Biochemist: What surface does the binder cover? The target is a 1D-myo-inositol 2-acetamido-2-deoxy-alpha-D-glucopyranoside deacetylase from Pseudonocardiaceae, and the design is a 64-residue minibinder.

Target sequence: MTLTAPPRLLLVHAHPDDESLWTGGTIARYAADGVQVTVVTCTLGEEGEIIPPALRELAADAADQLGGYRVAELRAACAALGVTDHRFLGGHGRWRDSGMVGTAANAHPRAFVAGSAQEQADELLAIINAVKPQVVVTYDGFGGYGHPDHIRAHEITTAAVAASSVVERLFHTVTSREETEAGARELAELADLPFRLPEPGELPAVDDAVITTTIDVSEHLMAKLRALRAHTTQVTVWQDGAGGASYALSNGIAQPVLPNEHYVLASGPAEGAERDLFGGLGG

Starting binder: SKEEKFRKVIRKFLKIWKKHNGESEDELMIIMLKHIFRNYLSKKELEENLELIKRLYLEIKKEV

Computed backbone of the complex, before any changes:
């Protein structure tokens, strides 16, 4: 890296677990390389579906304490990725998981999508100005798969980066269709996989032609898996002891552990970005 | 009363947490409770009541 200032990466994610699911290998790789990594999480994930039956009382329609519980999960996941700077947008519980469109959660006074996008962009810009990241990562305009909080995170990050004088590149995290399909075929060969194999096209992915940037995370897959394991209410991780691994969300659909994480460069200089978020910056 | 309501919130969470995770450091428990109390308190109200919440946590920790 040839920057004129120390390398600093900031990621904006909607819910605890997103940082590990979408970008865990990337975070672990750059943290291990000495990059200063900041993870901003917009909500506490209070509307998440809870996998362990013993914790079901935490749910929003019961004790409504899952958000507090997920603070501990996020802290442990970030530690596994080598990140000490992780914060919630707006501070303690400012913004709440909005839930899927059409649910009662949409009406909550603190629902992320019900809040002022300008206030949220201003809160994020304040973090950007304090941290001074050259590179920012968030979701594309679809929010990956259409969750309202992911779309809002995309919107406020785009606005904050546009208002910033310090950010040099904005990336959108995406998932490769080709690698996802290859990984799913490999999962089909594993014995005793405890998850349902995905149907063709069922896992969210983009056409590989749109991908501008590929980050090799093959040396950081164990860190990603440890971080995923920390999200015990949200993710089940399975390993067979012979190199086979998979994970699933509450829907029980197997996801492959991919050796690359993929991005689309949304703004900033393209030269050098093909295999390194910081490639060619400073020069 | 306010104190009775706070005790109910803290006791519920600590019972769930202890049953599933056992004992944890007070610092982590307080951080989680601060976020839970944002369901009931504004940011300013949470700051004004933080010492009370900490004291109640320590008392209830011994009970559960």
């Amino acid at each position: 890296m040839t920057l004129t200032a120390p390398p600093r990466l900031l990621l904006v994610h909607a819910h605890p677990d997103d940082e590990s699911l979408w970008t865990g290998g990337t975070i672990a790789r750059y943290a291990a390389d000495g990059v200063q990594v900041t993870v901003v999480t917009c909500t506490l994930g209070e509307e998440g579906e809870i996998i362990p039956p013993a914790l079901r009382e935490l749910a929003a329609d019961a004790a409504d304490q899952l958000g507090g519980y997920r603070v501990a999960e996020l802290r442990a996941a970030c530690a596994a990725l080598g990140v000490t700077d992780h914060r919630f947008l707006g501070g303690h519980g400012r913004w709440r998981d909005s839930g899927m469109v059409g649910t009662a959660a949409n009406a909550h006074p603190r629902a992320f999508v019900a809040g002022s996008a300008q206030e949220q962009a201003d809160e994020l810009l304040a973090i950007i100005n304090a941290v001074k990241p050259q590179v920012v990562v968030t979701y594309d305009g679809f929010g990956g798969y259409g969750h309202p909080d992911h779309i809002r995170a995309h919107e406020i990050t785009t606005a904050a980066v546009a208002a910033s004088s310090v950010v040099e590149r904005l990336f959108h995290t995406v998932t490769s269709r080709e690698e996802t399909e290859a990984g799913a075929r490999e999962l089909a060969e594993l014995a005793d996989l405890p998850f349902r194999l995905p149907e063709p096209g069922e896992l969210p992915a983009v056409d590989d032609a749109v991908i501008t940037t590929t980050i090799d995370v093959s040396e950081h897959l164990m860190a990603k898996l440890r971080a995923l394991r920390a999200h015990t209410t949200q993710v089940t991780v399975w390993q067979d002891g012979a190199g086979g691994a998979s994970y699933a969300l509450s829907n029980g659909i197997a996801q492959p552990v991919l050796p690359n994480e993929h991005y689309v460069l949304a703004s900033g200089p393209a030269e050098g970005a093909e295999r390194d978020l910081f490639g060619g910056l400073g020069g | 009363s306010k104190e009775e309501k706070f005790r109910k919130v803290i006791r519920k969470f600590l019972k769930i947490w202890k049953k599933h995770n056992g004992e944890s450091e007070d610092e982590l428990m307080i951080i989680m409770l601060k976020h839970i109390f944002r369901n009931y308190l504004s940011k300013k109200e949470l700051e004004e009541n933080l010492e009370l919440i900490k004291r109640l946590y320590l008392e209830i920790k011994k009970e559960v």

Structural biologist: Two binder helices lie across the target's helical residues L55, L58, Q65, G68, Y69, V71, A72 and R75, and reach loops bearing A63, D64, H92 and R110. All structures and outcomes here come from computation, with nothing measured by experiment.

Biochemist: Start with H to Q at position 35, in the binder's second helix. The histidine packs against the target's L44, V71, F88 and H92, and hydrogen-bonds to H92.

Structural biologist: That mutant ranks far worse. Glutamine bonds to the target's G93 backbone instead and loses F88, while binder K34 lets go of H92. A flexible, polar amide may be a poor match for this largely nonpolar spot.

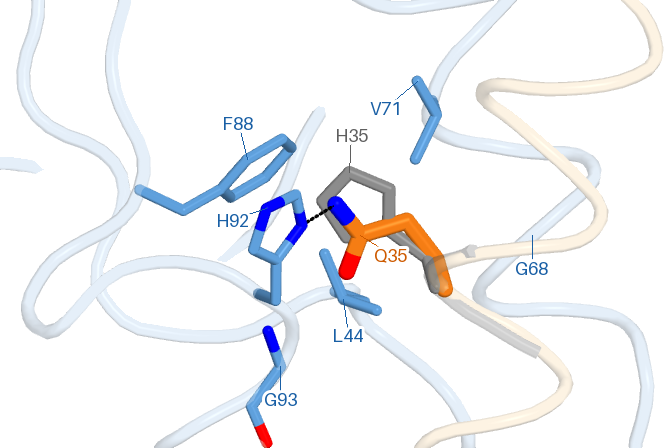
H to Q at position 35 beside target L44, V71, F88, H92 and G93, with the old side chain gray, the new one orange and target residues blue. Only one of the repeated predictions is pictured each time, with dashes for its possible hydrogen bonds; the text goes by what most predictions agree on, which may be fewer bonds.

Biochemist: What about F to N at position 13, in the first helix? The phenylalanine rests on target L58, Q65 and Y69, with a backbone hydrogen bond to Q65.

Structural biologist: Predicted binding is greatly reduced, and no reliable binding arrangement emerges. Small, polar asparagine probably cannot replace the ring's broad nonpolar surface.

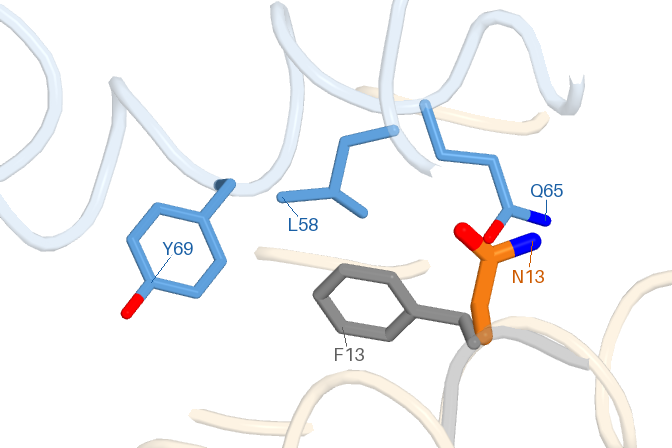
F to N at position 13, laid onto the template's pose, with target L58, Q65 and Y69.

Biochemist: And R to L at position 38? This second-helix arginine touches target H92 and G93 and bonds to the H92 backbone, close to the likewise positive R110.

Structural biologist: It is expected to hurt a great deal. Leucine keeps the packing and makes a backbone bond to R110, but the H92 bond goes. Removing the charge repulsion apparently does not make up for losing a long, polar side chain by this loop.

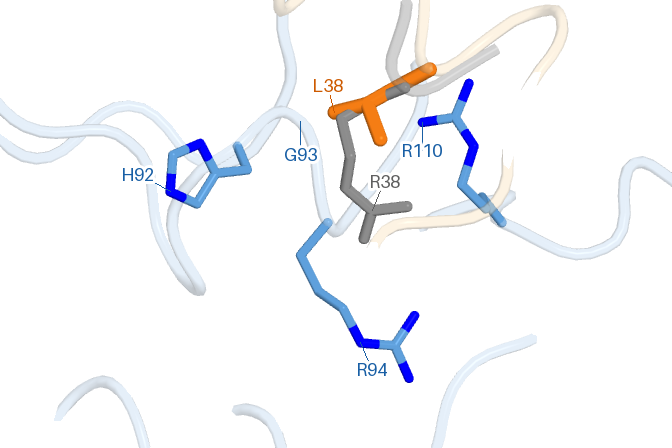
R to L at position 38, with target H92, G93, R94 and R110.

Biochemist: Binder I36 lies against target Q65 and G68. What does I to T at position 36 do?

Structural biologist: The mutant ranks worse. Threonine keeps only Q65, and binder F13 shifts from L58 toward G68. Glycine leaves the target helix exposed, and covering it probably takes a larger nonpolar side chain.

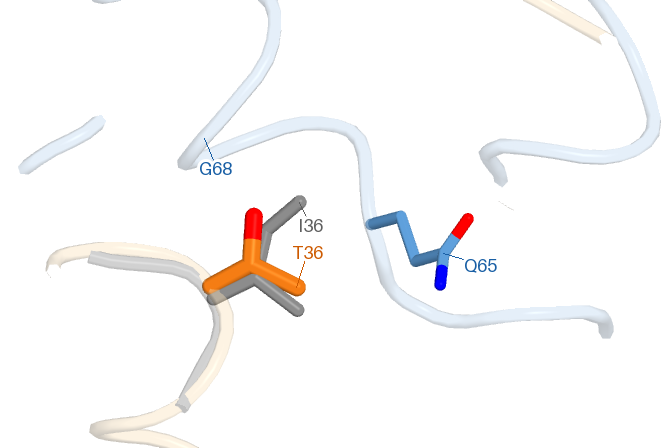
I to T at position 36, with target Q65 and G68.

Biochemist: Suppose F to Y at position 13 accompanies R to L at position 38, altering the contacts with target L58, Q65 and Y69 and with the H92 loop.

Structural biologist: The pair ranks far worse, and the binder cannot be placed with confidence. The leucine is already costly alone, so this says little about tyrosine.

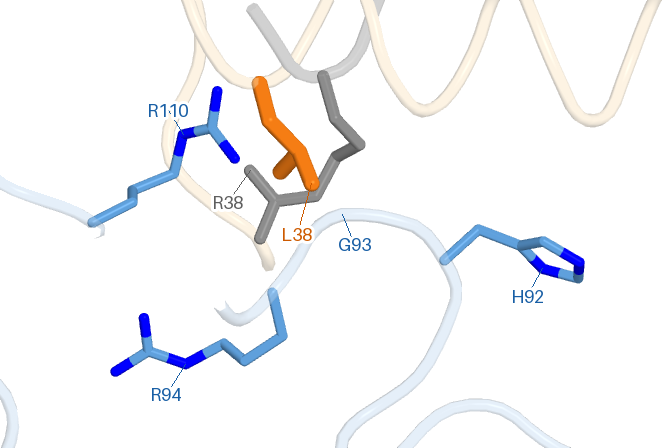
R to L at position 38 in the double mutant, with target H92, G93, R94 and R110.

Biochemist: How about V to I at position 9? This first-helix valine has only a backbone hydrogen bond to target Q65.

Structural biologist: Predicted binding is improved, and this mutant becomes the template. Isoleucine keeps the same bond, and binder R38 stops packing on H92. The contacts don't explain the gain.

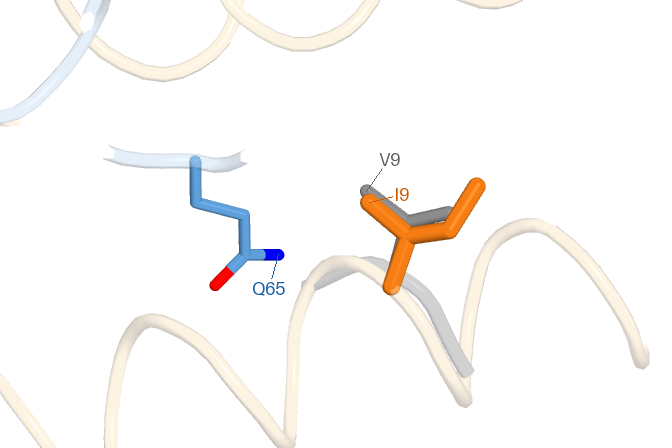
V to I at position 9, with target Q65.

Biochemist: From there, take I to K at position 9 with F to I at position 13. Both old residues meet target Q65, and the ring also covers L58 and Y69.

Structural biologist: Together they are expected to hurt severely, and the model finds no dependable placement. The added charge, the lost ring or both could be responsible.

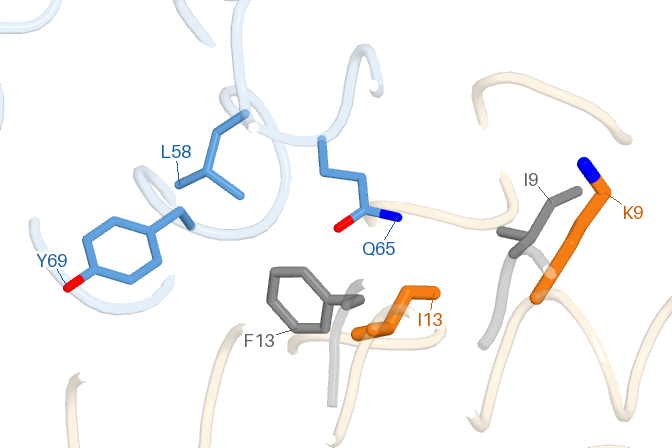
I to K at position 9 and F to I at position 13, with target L58, Q65 and Y69.

Biochemist: What about F to Y at position 13 alone, on that same patch of L58, Q65 and Y69?

Structural biologist: It ranks far worse. The binder shifts, and the tyrosine ends up against target F142 and I151. I infer that the original site has no room or partner for the extra hydroxyl.

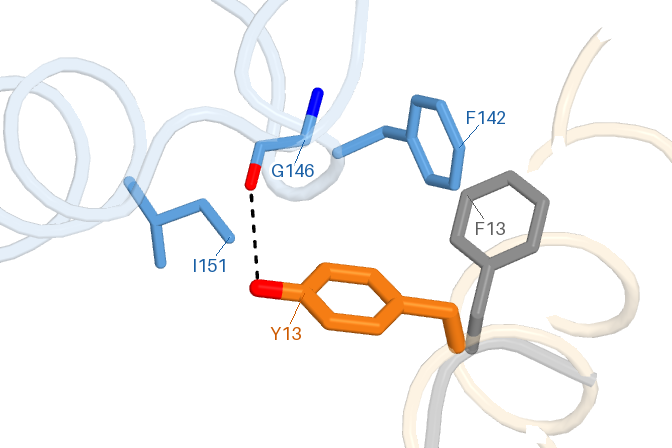
F to Y at position 13, with the old binder laid onto the new pose and target F142, G146 and I151.

Biochemist: And F to I at position 13 alone, giving that patch a different nonpolar residue?

Structural biologist: Predicted binding is sharply reduced, with no trustworthy pose. This mutation can therefore account for the earlier pair's result, leaving the lysine's effect unknown. A side chain that branches near the backbone probably cannot mimic a flat ring.

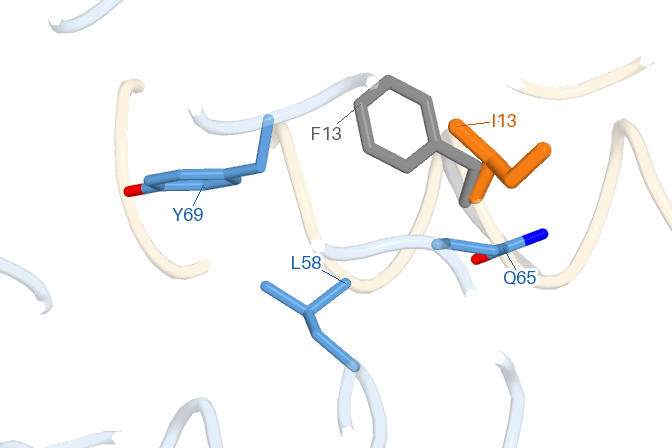
F to I at position 13, laid onto the template's pose, with target L58, Q65 and Y69.

Biochemist: In the second helix, consider M to Q at position 32 with H to A at position 35. Methionine covers target G68 and A72, and histidine now touches L44, V71 and H92.

Structural biologist: This mutant ranks better and becomes the template, retaining I9. Glutamine hydrogen-bonds to the G68 backbone and packs against G68 and V71, while alanine only grazes its surroundings. Binder I31 gains contact with H92, and binder Y40 bonds to the A63 backbone. The new bonds and reduced bulk may seat the helix better, but neither mutation can be credited separately.

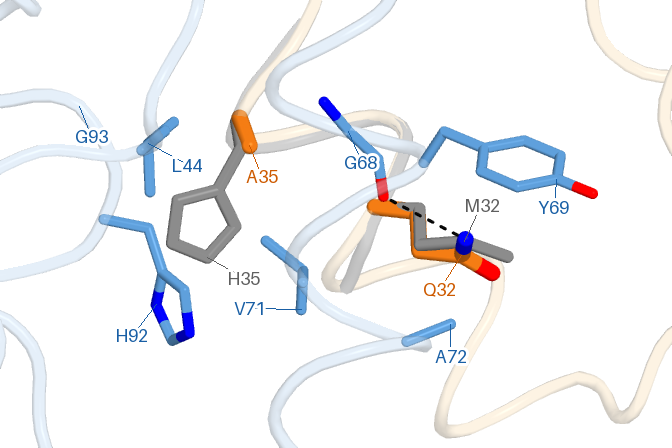
M to Q at position 32 and H to A at position 35, with target L44, G68, V71, A72 and H92.

Biochemist: Binder L28, early in that helix, lies on target A72 and R75. What of L to F at position 28?

Structural biologist: Predicted binding is essentially unchanged, so leucine stays. The ring also reaches V71, but binder Q32 loses that contact, so they may simply be trading places.

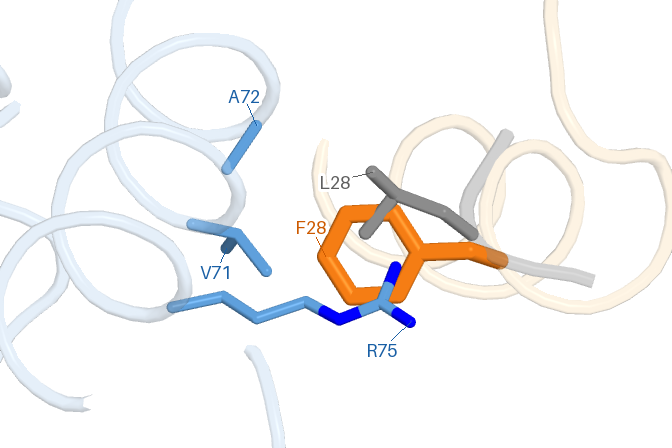
L to F at position 28, with target V71, A72 and R75.

Biochemist: Then F to L at position 13? In this template the ring spans target L58, Q65, G68 and Y69.

Structural biologist: That is expected to hurt. Leucine makes a backbone bond to Q65 but loses the packing, and the hydrogen bonds from binder Q32 and Y40 disappear. It seems too small to fill the site.

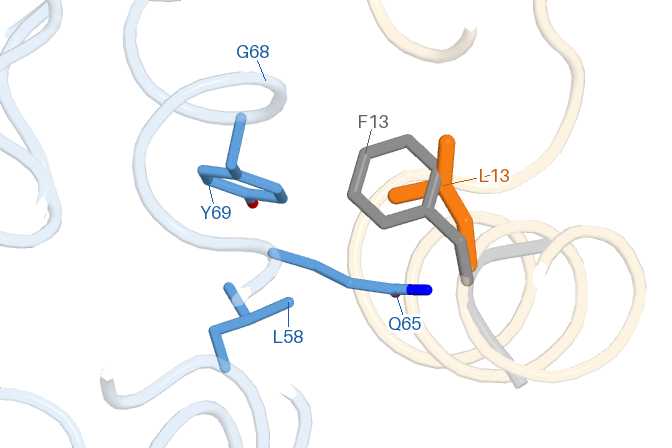
F to L at position 13, with target L58, Q65, G68 and Y69.

Biochemist: Farther along the first helix, H20 touches target A54 and L55. What happens with H to A at position 20?

Structural biologist: It ranks about the same and is not kept. Alanine merely brushes L55 and Y69, suggesting that the histidine's packing contributes little.

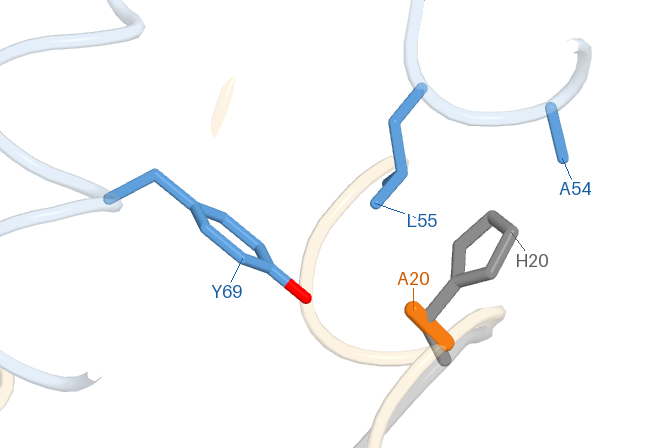
H to A at position 20, with target A54, L55 and Y69.

Biochemist: And E to V at position 25? This glutamate sits in a binder loop, scarcely reaching target R75.

Structural biologist: Predicted binding is about unchanged, and the template stands. Valine has no persistent target contact, so the position is probably too peripheral to matter much.

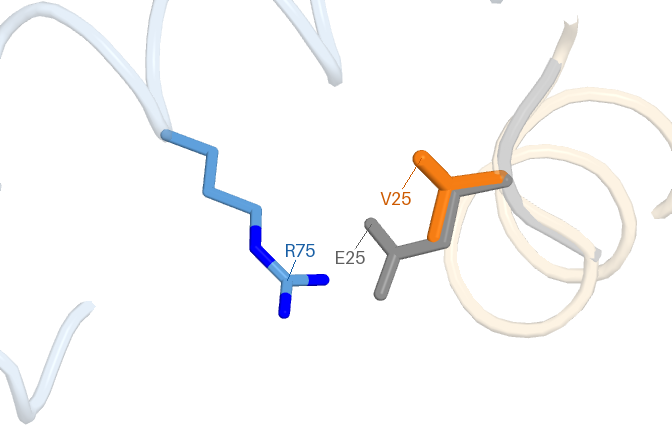
E to V at position 25, with target R75.

Biochemist: Take F to W at position 13 with Q to H at position 32. The phenylalanine covers target L58, Q65, G68 and Y69, while the glutamine bonds to G68 and touches V71.

Structural biologist: The combination ranks far worse. Tryptophan misses L58, and histidine packs against V71 and A72 without the G68 bond. Binder L28 also leaves A72. Either ring could be disturbing the fit.

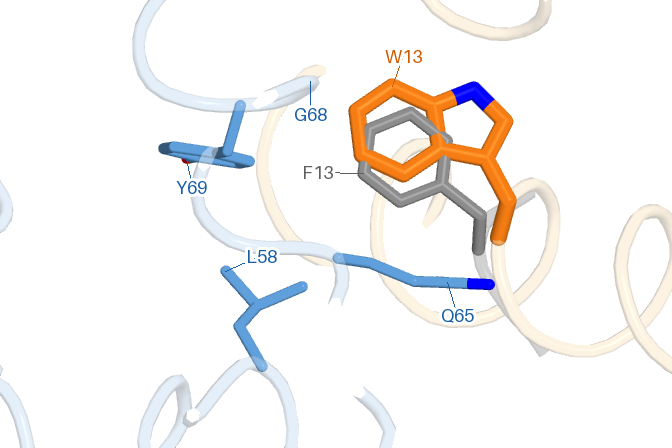
F to W at position 13 in the double mutant, with target L58, Q65, G68 and Y69.

Biochemist: What about A to V at position 35, where alanine lightly touches target L44, G68, V71 and H92?

Structural biologist: It is expected neither to help nor to hurt appreciably, so alanine remains. Valine packs against all of those and G67. The space seems to accept a small nonpolar residue without rewarding extra contact.

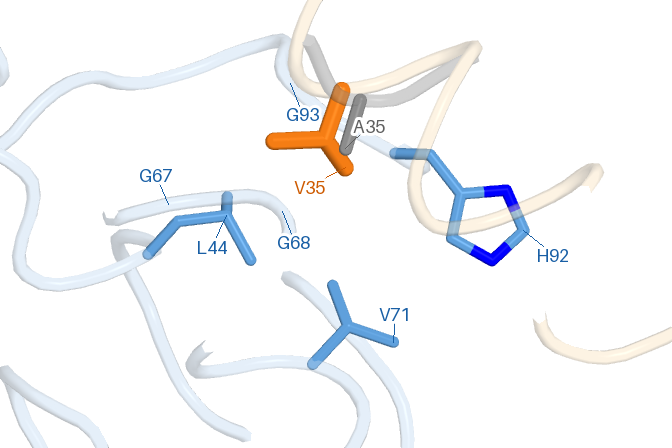
A to V at position 35, with target L44, G67, G68, V71 and H92.

Biochemist: And L to M at position 28 with I to G at position 36? Leucine covers target A72 and R75, and isoleucine covers Q65 and G68.

Structural biologist: Predicted binding is reduced. Methionine keeps only R75, and glycine offers just a backbone bond to Q65. Glycine removes packing and tends to loosen helices, so it is a plausible cause, consistent with the threonine result, though methionine may contribute.

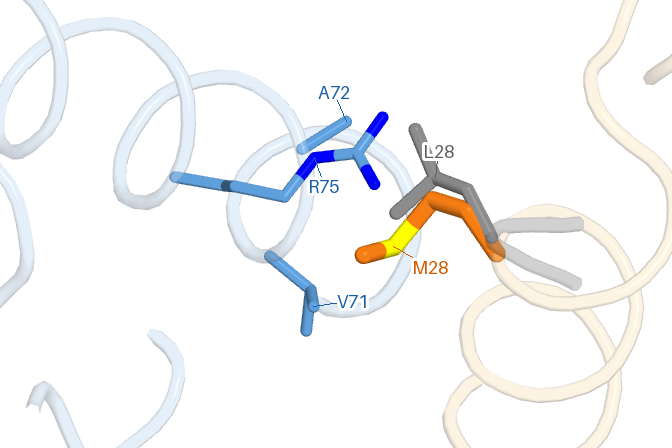
L to M at position 28 in the double mutant, with target V71, A72 and R75.

Biochemist: Which design comes out best overall?

Structural biologist: The template carrying V to I at position 9, M to Q at position 32 and H to A at position 35. It ranks far better than the start, with a confidently predicted interface.

Final binder: SKEEKFRKIIRKFLKIWKKHNGESEDELMIIQLKAIFRNYLSKKELEENLELIKRLYLEIKKEV

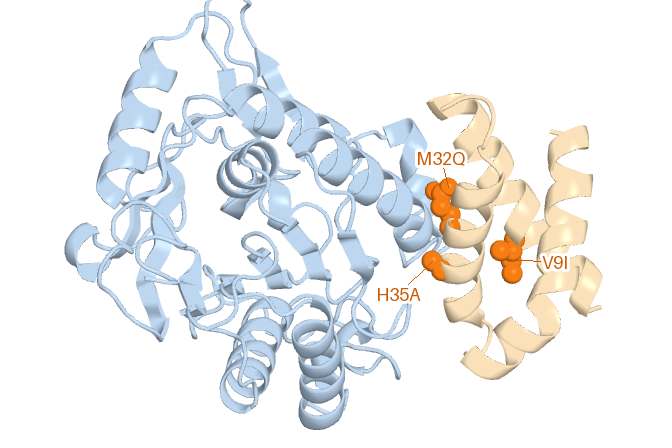
The final complex, with the target pale blue, the binder pale orange and side chains that differ from the start as orange spheres.

Biochemist: So what does this target want from a binder?

Structural biologist: The predictions favor phenylalanine at binder position 13, over target L58, Q65, G68 and Y69, and isoleucine at 36, against Q65 and G68. They prefer isoleucine to valine at 9, and arginine to leucine at 38 despite the positive charges nearby. They also favor glutamine at 32, bonded to the G68 backbone, paired with alanine or valine at 35.

Binder K12 forms a salt bridge with target E57, I16 covers L58, W17 covers Y69 and A72, and N21, N39 and Y40 supply hydrogen bonds, though none of these is varied here. Position 28 accepts leucine or phenylalanine, and positions 20 and 25 appear tolerant. The predictions argue against glutamine at 35, shrinking the side chain at 36, and replacing the phenylalanine at 13, even with a close relative.